Substitutions in a minibinder against a BrnT family toxin

The target is a BrnT family toxin from Actinomycetes.

Target sequence: MGFEWPDWAIAHLVGVEPSEVRQVLAASRRWPRPAFDGQVAVLTVWGRTTAGRPLIVVTRQRDDWTWVIIGARALRAEELAQFEEWESGNTA

Starting binder sequence: MSLDEIERWVEENFPDNARLFRAFRREPEELGGDALRHVRMFLTAIIGNSGDPEAARLVEEMLRRLQ

The predicted pose of the binder on its target:
Amino acid sequence: MGFEWPDWAIAHLVGVEPSEVRQVLAASRRWPRPAFDGQVAVLTVWGRTTAGRPLIVVTRQRDDWTWVIIGARALRAEELAQFEEWESGNTA
Amino acid sequence: MSLDEIERWVEENFPDNARLFRAFRREPEELGGDALRHVRMFLTAIIGNSGDPEAARLVEEMLRRLQ
């Protein structure tokens, strides 16, 4: 996986293990979603760990080819409902 | 090169990602970006970073055609 992952971002994870982030980014059934923090392109990836834990991984574009992992957390209840709806649409 | 032509290129070269690309392409309006910017994001972050060097090469070719 070609995402850059700085030590400061790993150190700032709360309640999420680094292996869980890698599992989500490698998942075949992930939901990448574009976002913007002001003018800065952000890509969020919603997905499940191998154990089935639903997470959001947040990446930020640094240059044309470089995406940096900047954080991750478990999905909130409303986000999980949205993700499950998306999953059922993709499994149909 | 139009966004529809890029979508067909994705369908031809990366059929397992085609549905995901179509969904991603259609998210931009609430997020403040434009469709081409979002397409570039998908090509670089998802397809180009898959770990498959052939995918990275094809994405590089496509991005050159977009310049």

Nobody has measured binding here; every structure and outcome below is a computed prediction.

Step 1. The starting binder has no reliable placement on the target, so its Leu31 (helix 2) and Ile46 (helix 3) have no assignable partners. Will p.Leu31Ile with p.Ile46Phe let it engage more strongly? Result: No, less strongly, by prediction. The variant is not reliably placed either, so contacts offer no explanation. The starting design remains the current lead.

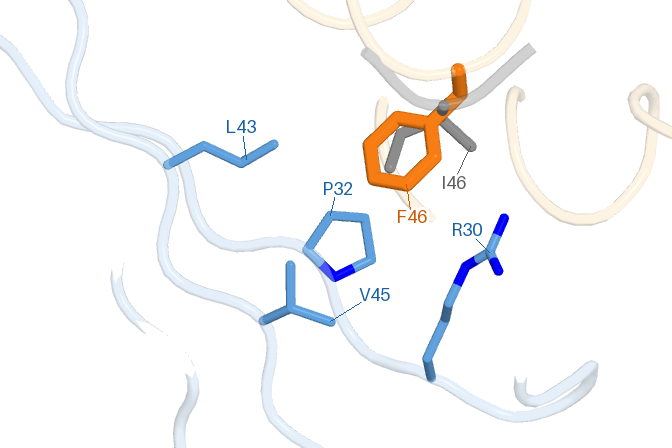
Binder p.Ile46Phe, old side chain gray and new one orange, with target Arg30, Pro32, Leu43 and Val45 in blue. Only one of the repeated predictions is pictured each time, with dashes for its possible hydrogen bonds; the text goes by what most predictions agree on, which may be fewer bonds.

Step 2. Now p.Ile46Phe is paired with p.Arg37Lys, which keeps a positive charge in helix 3. Neither old residue has known contacts. Should we worry about binding? Result: Yes, it is predicted to worsen, and the placement stays uncertain. Both losing pairs contain Phe46, which makes it a suspect, but neither isolates it.

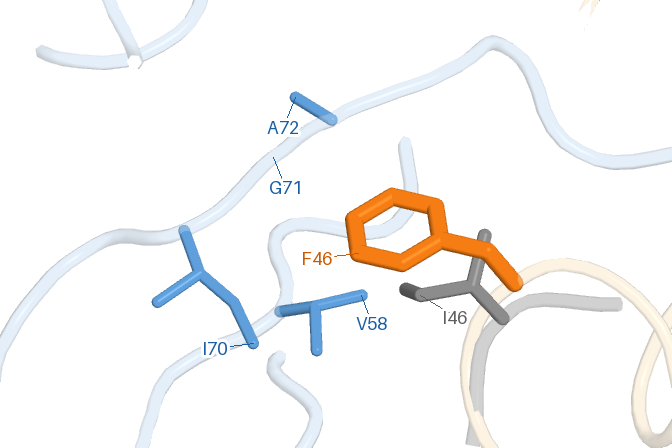
Binder p.Ile46Phe near target Val58, Ile70, Gly71 and Ala72, with the old binder overlaid on the new pose.

Step 3. Take p.Gly33Phe in a binder loop and p.His38Met in helix 3, again at positions without defined partners. Does this variant bind better or worse than the current lead? Result: Neither; predicted binding is about the same. The added hydrophobic side chains yield no dependable pose, and neither is kept.

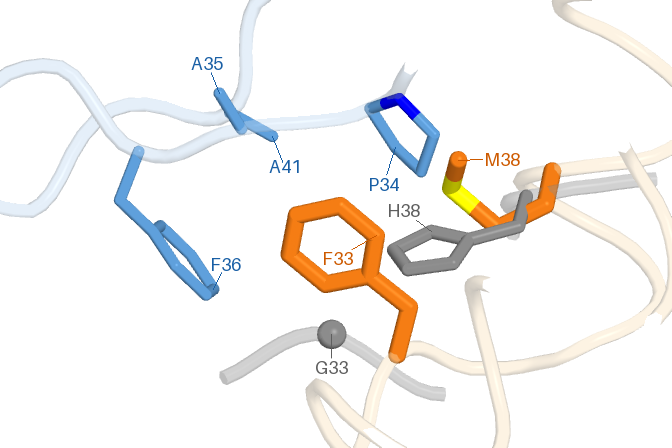
Binder p.Gly33Phe and p.His38Met with target Pro34, Ala35, Phe36 and Ala41.

Step 4. The substitutions p.Thr44Ile in helix 3 and p.Glu60Met in helix 4 replace polar residues, of unknown contacts, with nonpolar ones. Will the binder engage more strongly? Result: No, it is expected to engage less strongly. Without a trustworthy interface we cannot say why, and the pair is dropped.

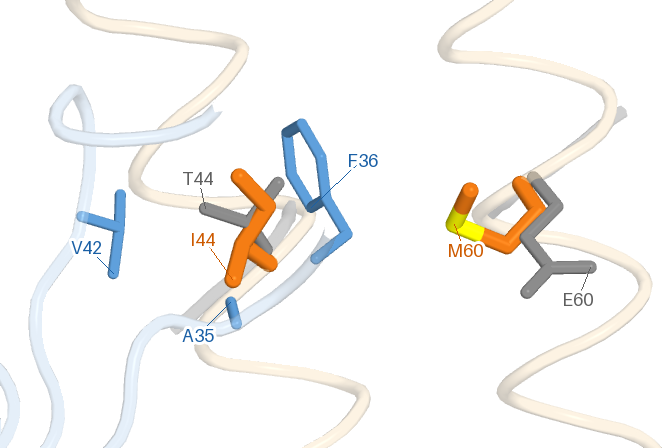
Binder p.Thr44Ile and p.Glu60Met with target Ala35, Phe36 and Val42, the old binder overlaid on the new pose.

Step 5. With p.Leu31Val a helix 2 side chain shortens, and with p.Gly33Ile the loop loses a flexible glycine; neither site has a partner we can name. Might this damage binding? Result: Yes, computed binding worsens. The pose is still unresolved, leaving the cause open, and we stay with the starting design.

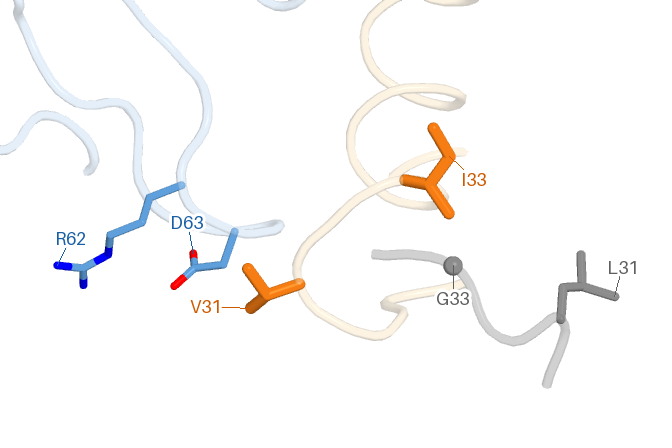
Binder p.Leu31Val and p.Gly33Ile with target Arg62 and Asp63, the old binder overlaid on the new pose.

Step 6. On its own, p.Glu7Gln removes a negative charge from helix 1, where Glu7 has no established contact. If we ordered this variant, should we expect better or worse binding? Result: Better; predicted binding improves, and this becomes the current lead. The binder now takes a defined position, yet Gln7 makes no lasting contact with the target. Any explanation is indirect, perhaps a change in overall charge or helix stability.

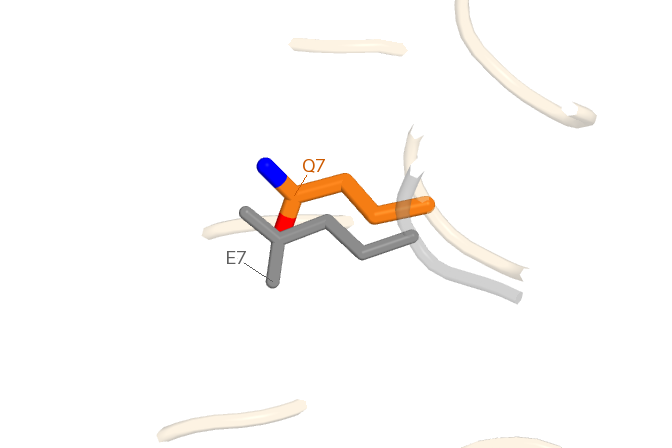
Binder p.Glu7Gln, with no target residue near enough to draw.

Step 7. Binder Pro28 in helix 2 has no consistent partner, while Ala45 in helix 3 rests on target Trp67. Will p.Pro28Ala with p.Ala45Leu make the binder engage more strongly? Result: Yes, far more strongly in the prediction, and both are carried forward. Ala28 meets target Pro34, and Leu45 reaches target Phe3, Leu43 and Thr59 as well as Trp67. Binder Leu31 gains target Phe36, and binder His38 hydrogen-bonds to the backbone of target Ala35. Binder Arg37 trades target Phe36 and Gln39 for Ala41, and binder Leu20 leaves target Trp86. Leucine plausibly fills a hydrophobic patch while removing proline steadies the helix, but we cannot divide the credit.

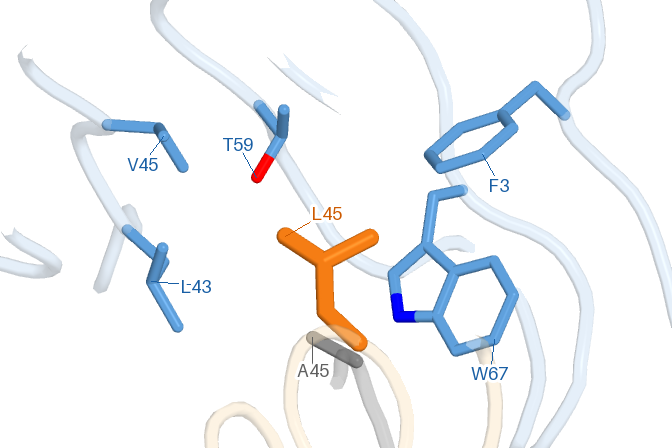
Binder p.Ala45Leu with target Phe3, Leu43, Val45, Thr59 and Trp67.

Step 8. In helix 3, binder His38 lies against target Pro34, Phe36 and Ala41 and hydrogen-bonds to the backbone of Ala35 and Val42. Binder Met41 touches target Ala41, Val42, Leu43 and Gln61. Should p.His38Lys with p.Met41Leu worry us? Result: Yes, binding is predicted to worsen greatly, so neither stays. Both new residues keep those packing partners, but Lys38 lacks the hydrogen bonds. Binder Leu31 also loses target Phe36, and binder Thr44 loses target Gln61 and Trp65. A flexible lysine probably cannot reproduce the bonding geometry of the histidine ring, though Leu41 may contribute.

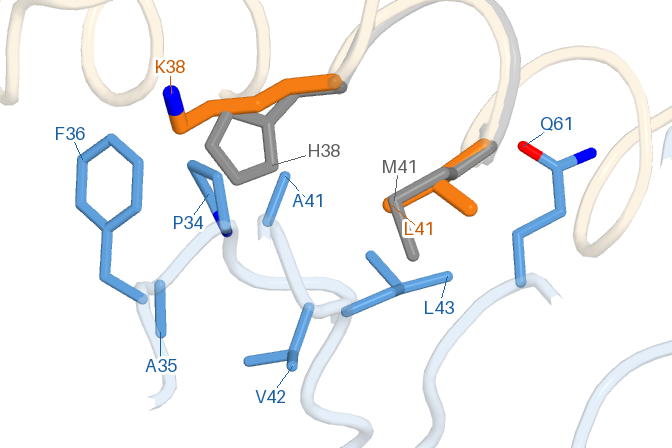
Binder p.Met41Leu and p.His38Lys with target Pro34, Ala35, Phe36, Ala41, Val42, Leu43 and Gln61.

Step 9. Binder Phe24 in helix 2 covers target Pro32, Arg33, Pro34 and Leu43. Does p.Phe24Pro bind better or worse than the current lead? Result: Much worse; modelled binding drops sharply, and Phe24 stays. The variant can no longer be placed reliably. Proline removes the broad aromatic surface and probably distorts the helix too.

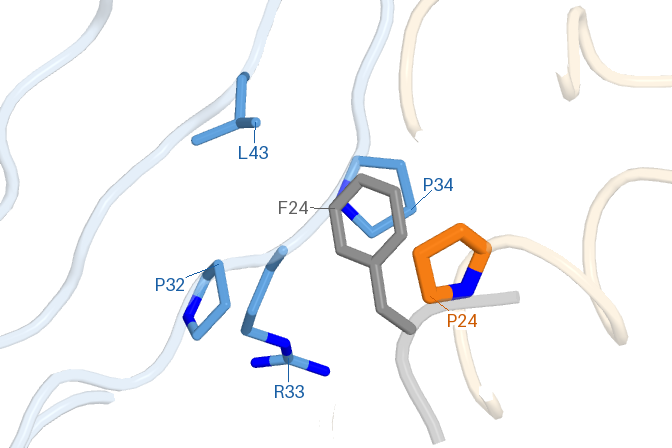
Binder p.Phe24Pro with target Pro32, Arg33, Pro34 and Leu43, the variant overlaid on the earlier pose.

Step 10. Binder Leu20 in helix 2 touches target Pro32, and binder Val59 in helix 4 touches target Trp65. Will p.Leu20Glu with p.Val59Tyr strengthen engagement? Result: No, predicted engagement weakens, and the pair is set aside. Glu20 still meets target Pro32, while Tyr59 keeps target Trp65 and adds Met1. Binder Met41 gains target Trp67, and the packing of binder Thr44 moves from target Trp65 to Gln61. Added contacts need not help: a charge beside nonpolar proline may cost more than they return, although the tyrosine could also be responsible.

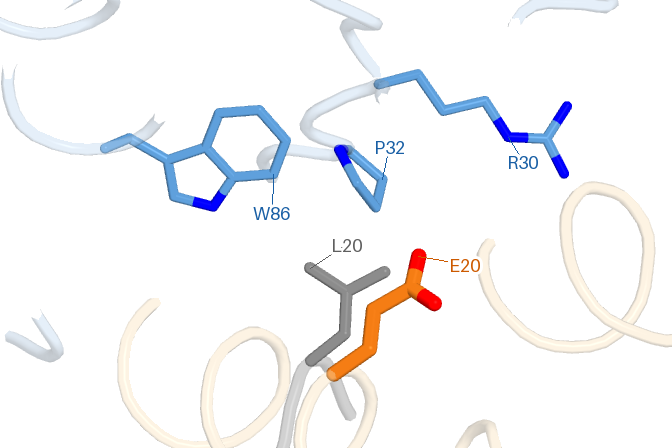
Binder p.Leu20Glu with target Arg30, Pro32 and Trp86.

Step 11. Binder Glu27 in helix 2 forms a salt bridge with target Arg33 and leans on Pro34; binder Phe42 in helix 3 sits on target Pro32. Is there reason to fear p.Glu27Phe with p.Phe42Ala? Result: Yes, expected binding is far worse, and both are rejected. No dependable pose remains. Phenylalanine cannot form the salt bridge and alanine offers little packing surface, so either loss could matter.

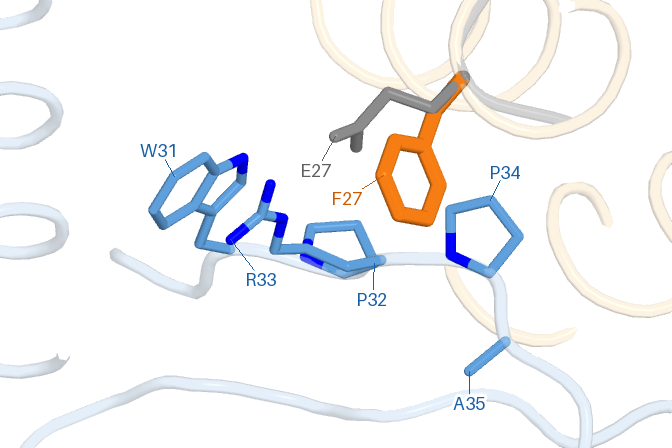
Binder p.Glu27Phe with target Trp31, Pro32, Arg33, Pro34 and Ala35, the variant overlaid on the earlier pose.

Step 12. Binder Phe42 rests on target Pro32, while binder Thr44, also in helix 3, hydrogen-bonds to target Gln61 and touches Trp65 and Trp67. Would p.Phe42Met with p.Thr44Phe bind better or worse? Result: Better; computed binding improves, and both join the current lead. Met42 keeps target Pro32, and Phe44 lies against target Met1 and Trp67. Binder Met41 exchanges target Gln61 for Trp67, and the backbones of binder Leu45 and Asn49 gain hydrogen bonds to target Arg30. Binder Val59 and Leu63 release target Trp65 and Asp64, respectively. An aromatic ring against methionine and tryptophan may repay the lost threonine hydrogen bond, though this step changes two residues together.

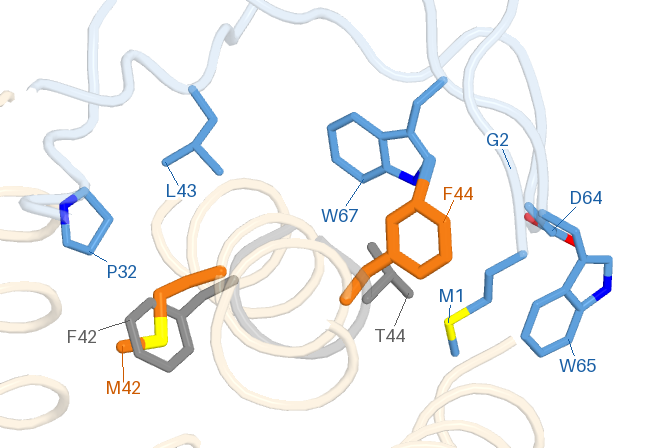
Binder p.Thr44Phe and p.Phe42Met with target Met1, Pro32, Leu43, Trp65 and Trp67.

Step 13. Binder Leu31 in helix 2 contacts target Pro34, Ala35 and Phe36, and binder Phe44 contacts target Met1 and Trp67. Should we be concerned about p.Leu31Pro with p.Phe44Asn? Result: Yes, predicted binding falls steeply, and the current lead stands. The placement becomes uncertain. Proline may disturb the helix, and a small polar asparagine seems a poor replacement for the ring; their effects are not separated.

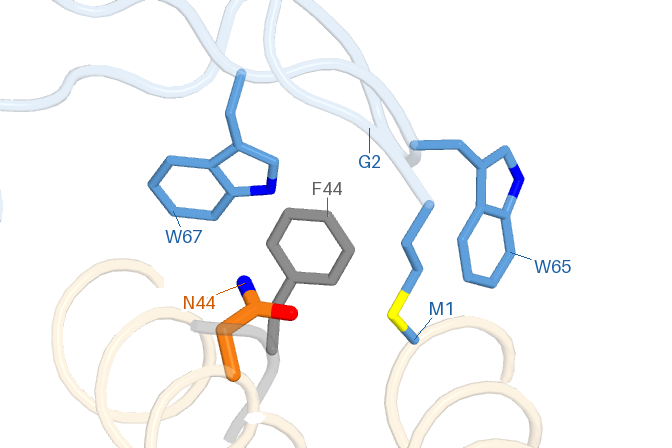
Binder p.Phe44Asn with target Met1, Gly2, Trp65 and Trp67, the variant overlaid on the earlier pose.

Step 14. The binder's loop residue Gly33 only grazes target Phe36, whereas its Met41 spans target Ala41, Val42, Leu43 and Trp67. Will p.Gly33Tyr with p.Met41Val give a stronger hold? Result: No, the modelled hold is far weaker, and neither is retained. Tyr33 meets target Pro34, Phe36 and Ala41 and hydrogen-bonds to the Val42 backbone, but binder Val41 keeps only target Leu43 and Trp67. Binder Gln67 gains target Trp65, while binder Leu31, Arg37 and His38 lose target Ala35, Ala41 and Pro34, respectively. Tyrosine may crowd its neighbours, and valine may be too short.

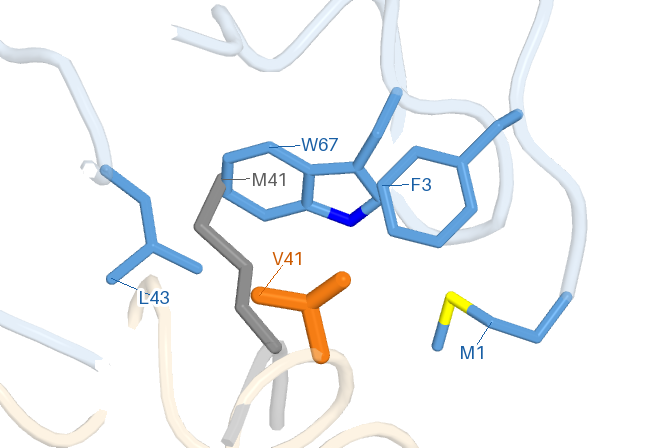
Binder p.Met41Val with target Met1, Phe3, Leu43 and Trp67, the old binder overlaid on the new pose.

Step 15. Alone, p.Phe44Thr restores threonine where the binder's ring meets target Met1 and Trp67. Does that bind better or worse than the current lead? Result: Far worse; predicted binding drops, and Phe44 stays. Thr44 touches only target Trp65, the pose shifts, and binder Gln67 loses its hydrogen bond to target Asp64. This isolates position 44: with binder Met42 present, phenylalanine matters greatly, probably through its nonpolar packing.

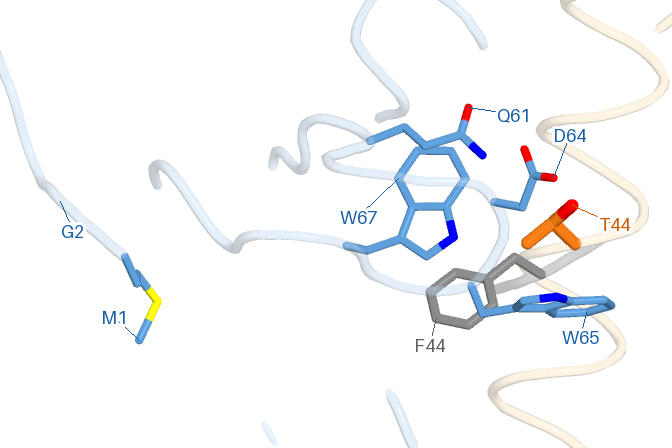
Binder p.Phe44Thr with target Met1, Gln61, Asp64, Trp65 and Trp67.

Step 16. Back in helix 2, binder Phe24 lies across target Pro32, Arg33, Pro34 and Leu43, and binder Ala28 abuts target Pro34. Could p.Phe24Val with p.Ala28Ile harm binding? Result: Yes, severely, according to the prediction, so both are discarded. The variant finds no reliable position. Valine probably cannot cover the ring's footprint, and isoleucine may be too bulky where alanine fits.

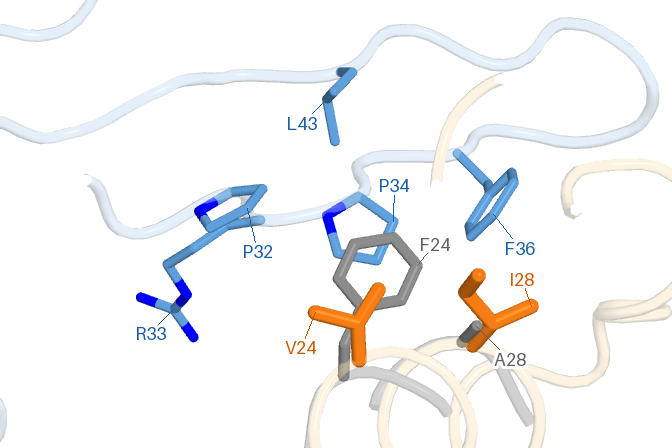
Binder p.Phe24Val and p.Ala28Ile with target Pro32, Arg33, Pro34, Phe36 and Leu43.

Step 17. Binder Arg22 in helix 2 has no regular partner; binder His38 nestles among target Pro34, Phe36 and Ala41, bonding to the Ala35 and Val42 backbone. Is p.Arg22Glu with p.His38Lys a better or worse binder? Result: Much worse in the computation, with no clear pose, and the current lead holds. Lys38 again accompanies a large loss, suggesting that the histidine matters, although the charge reversal could act indirectly.

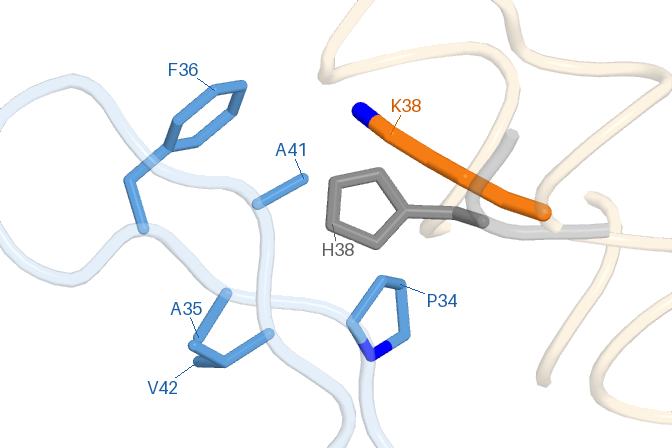
Binder p.His38Lys with target Pro34, Ala35, Phe36, Ala41 and Val42.

Step 18. Binder Glu27 pairs with target Arg33 and touches Pro34, while binder Glu60 in helix 4 lies against target Trp65. Will p.Glu27Trp with p.Glu60Leu let the binder engage more strongly? Result: No, it is predicted to engage far less strongly, and neither is kept. Its placement is again unresolved. As in step 11, losing the salt bridge is a plausible cause, but the accompanying substitution prevents a firm assignment.

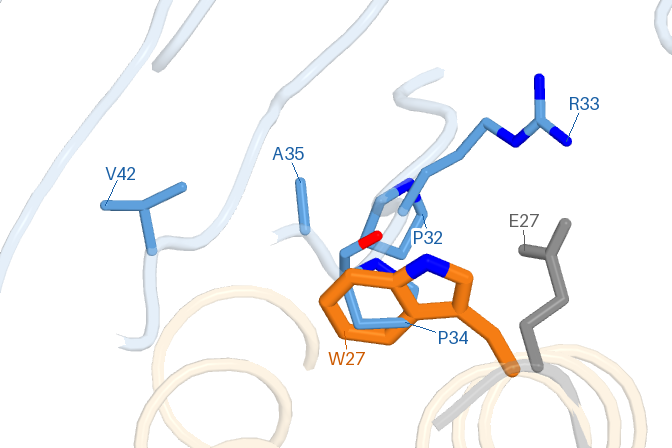
Binder p.Glu27Trp with target Pro32, Arg33, Pro34, Ala35 and Val42, the variant overlaid on the earlier pose.

The best design overall comes from step 12 and carries p.Glu7Gln, p.Pro28Ala, p.Phe42Met, p.Thr44Phe and p.Ala45Leu. It ranks far above the start and has a confidently predicted interface.

Final binder sequence: MSLDEIQRWVEENFPDNARLFRAFRREAEELGGDALRHVRMMLFLIIGNSGDPEAARLVEEMLRRLQ

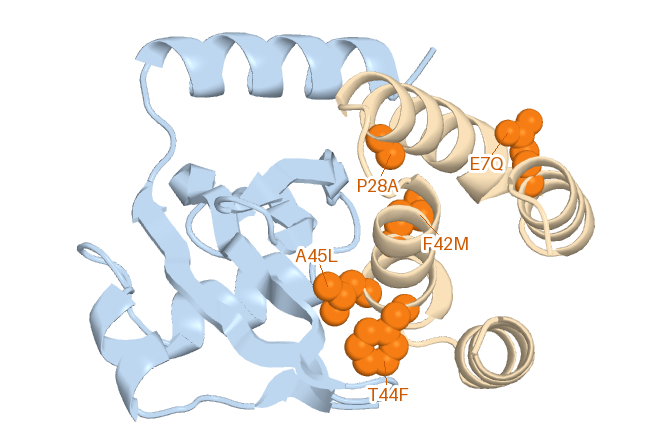
The whole final complex, target pale blue and binder pale orange, with side chains that differ from the start as orange spheres.

So what does this target want from a binder? In helix 3, the predictions favor large hydrophobic side chains: Phe44 against target Met1 and Trp67, Leu45 against target Phe3, Leu43, Thr59 and Trp67, and a long Met41 reaching target Ala41 to Leu43. They also favor binder His38, whose ring combines packing with hydrogen bonds to the target backbone.

In helix 2, they favor an aromatic Phe24, a small Ala28 and a nonpolar Leu31 along the target stretch from Pro32 to Phe36, with an acidic binder Glu27 facing target Arg33. Away from the interface, binder Gln7 is preferred to glutamate. Only binder positions 7, 24 and 44 are tested singly; the other preferences are inferred from pairs, and Met42 has no demonstrated benefit of its own.

The predictions argue against proline in helix 2, against shrinking binder Phe24 or Phe44, and, less directly, against lysine at binder position 38 or giving up the salt bridge. Added bulk appears useful where it meets a nonpolar target surface without displacing the residues that carry the interface.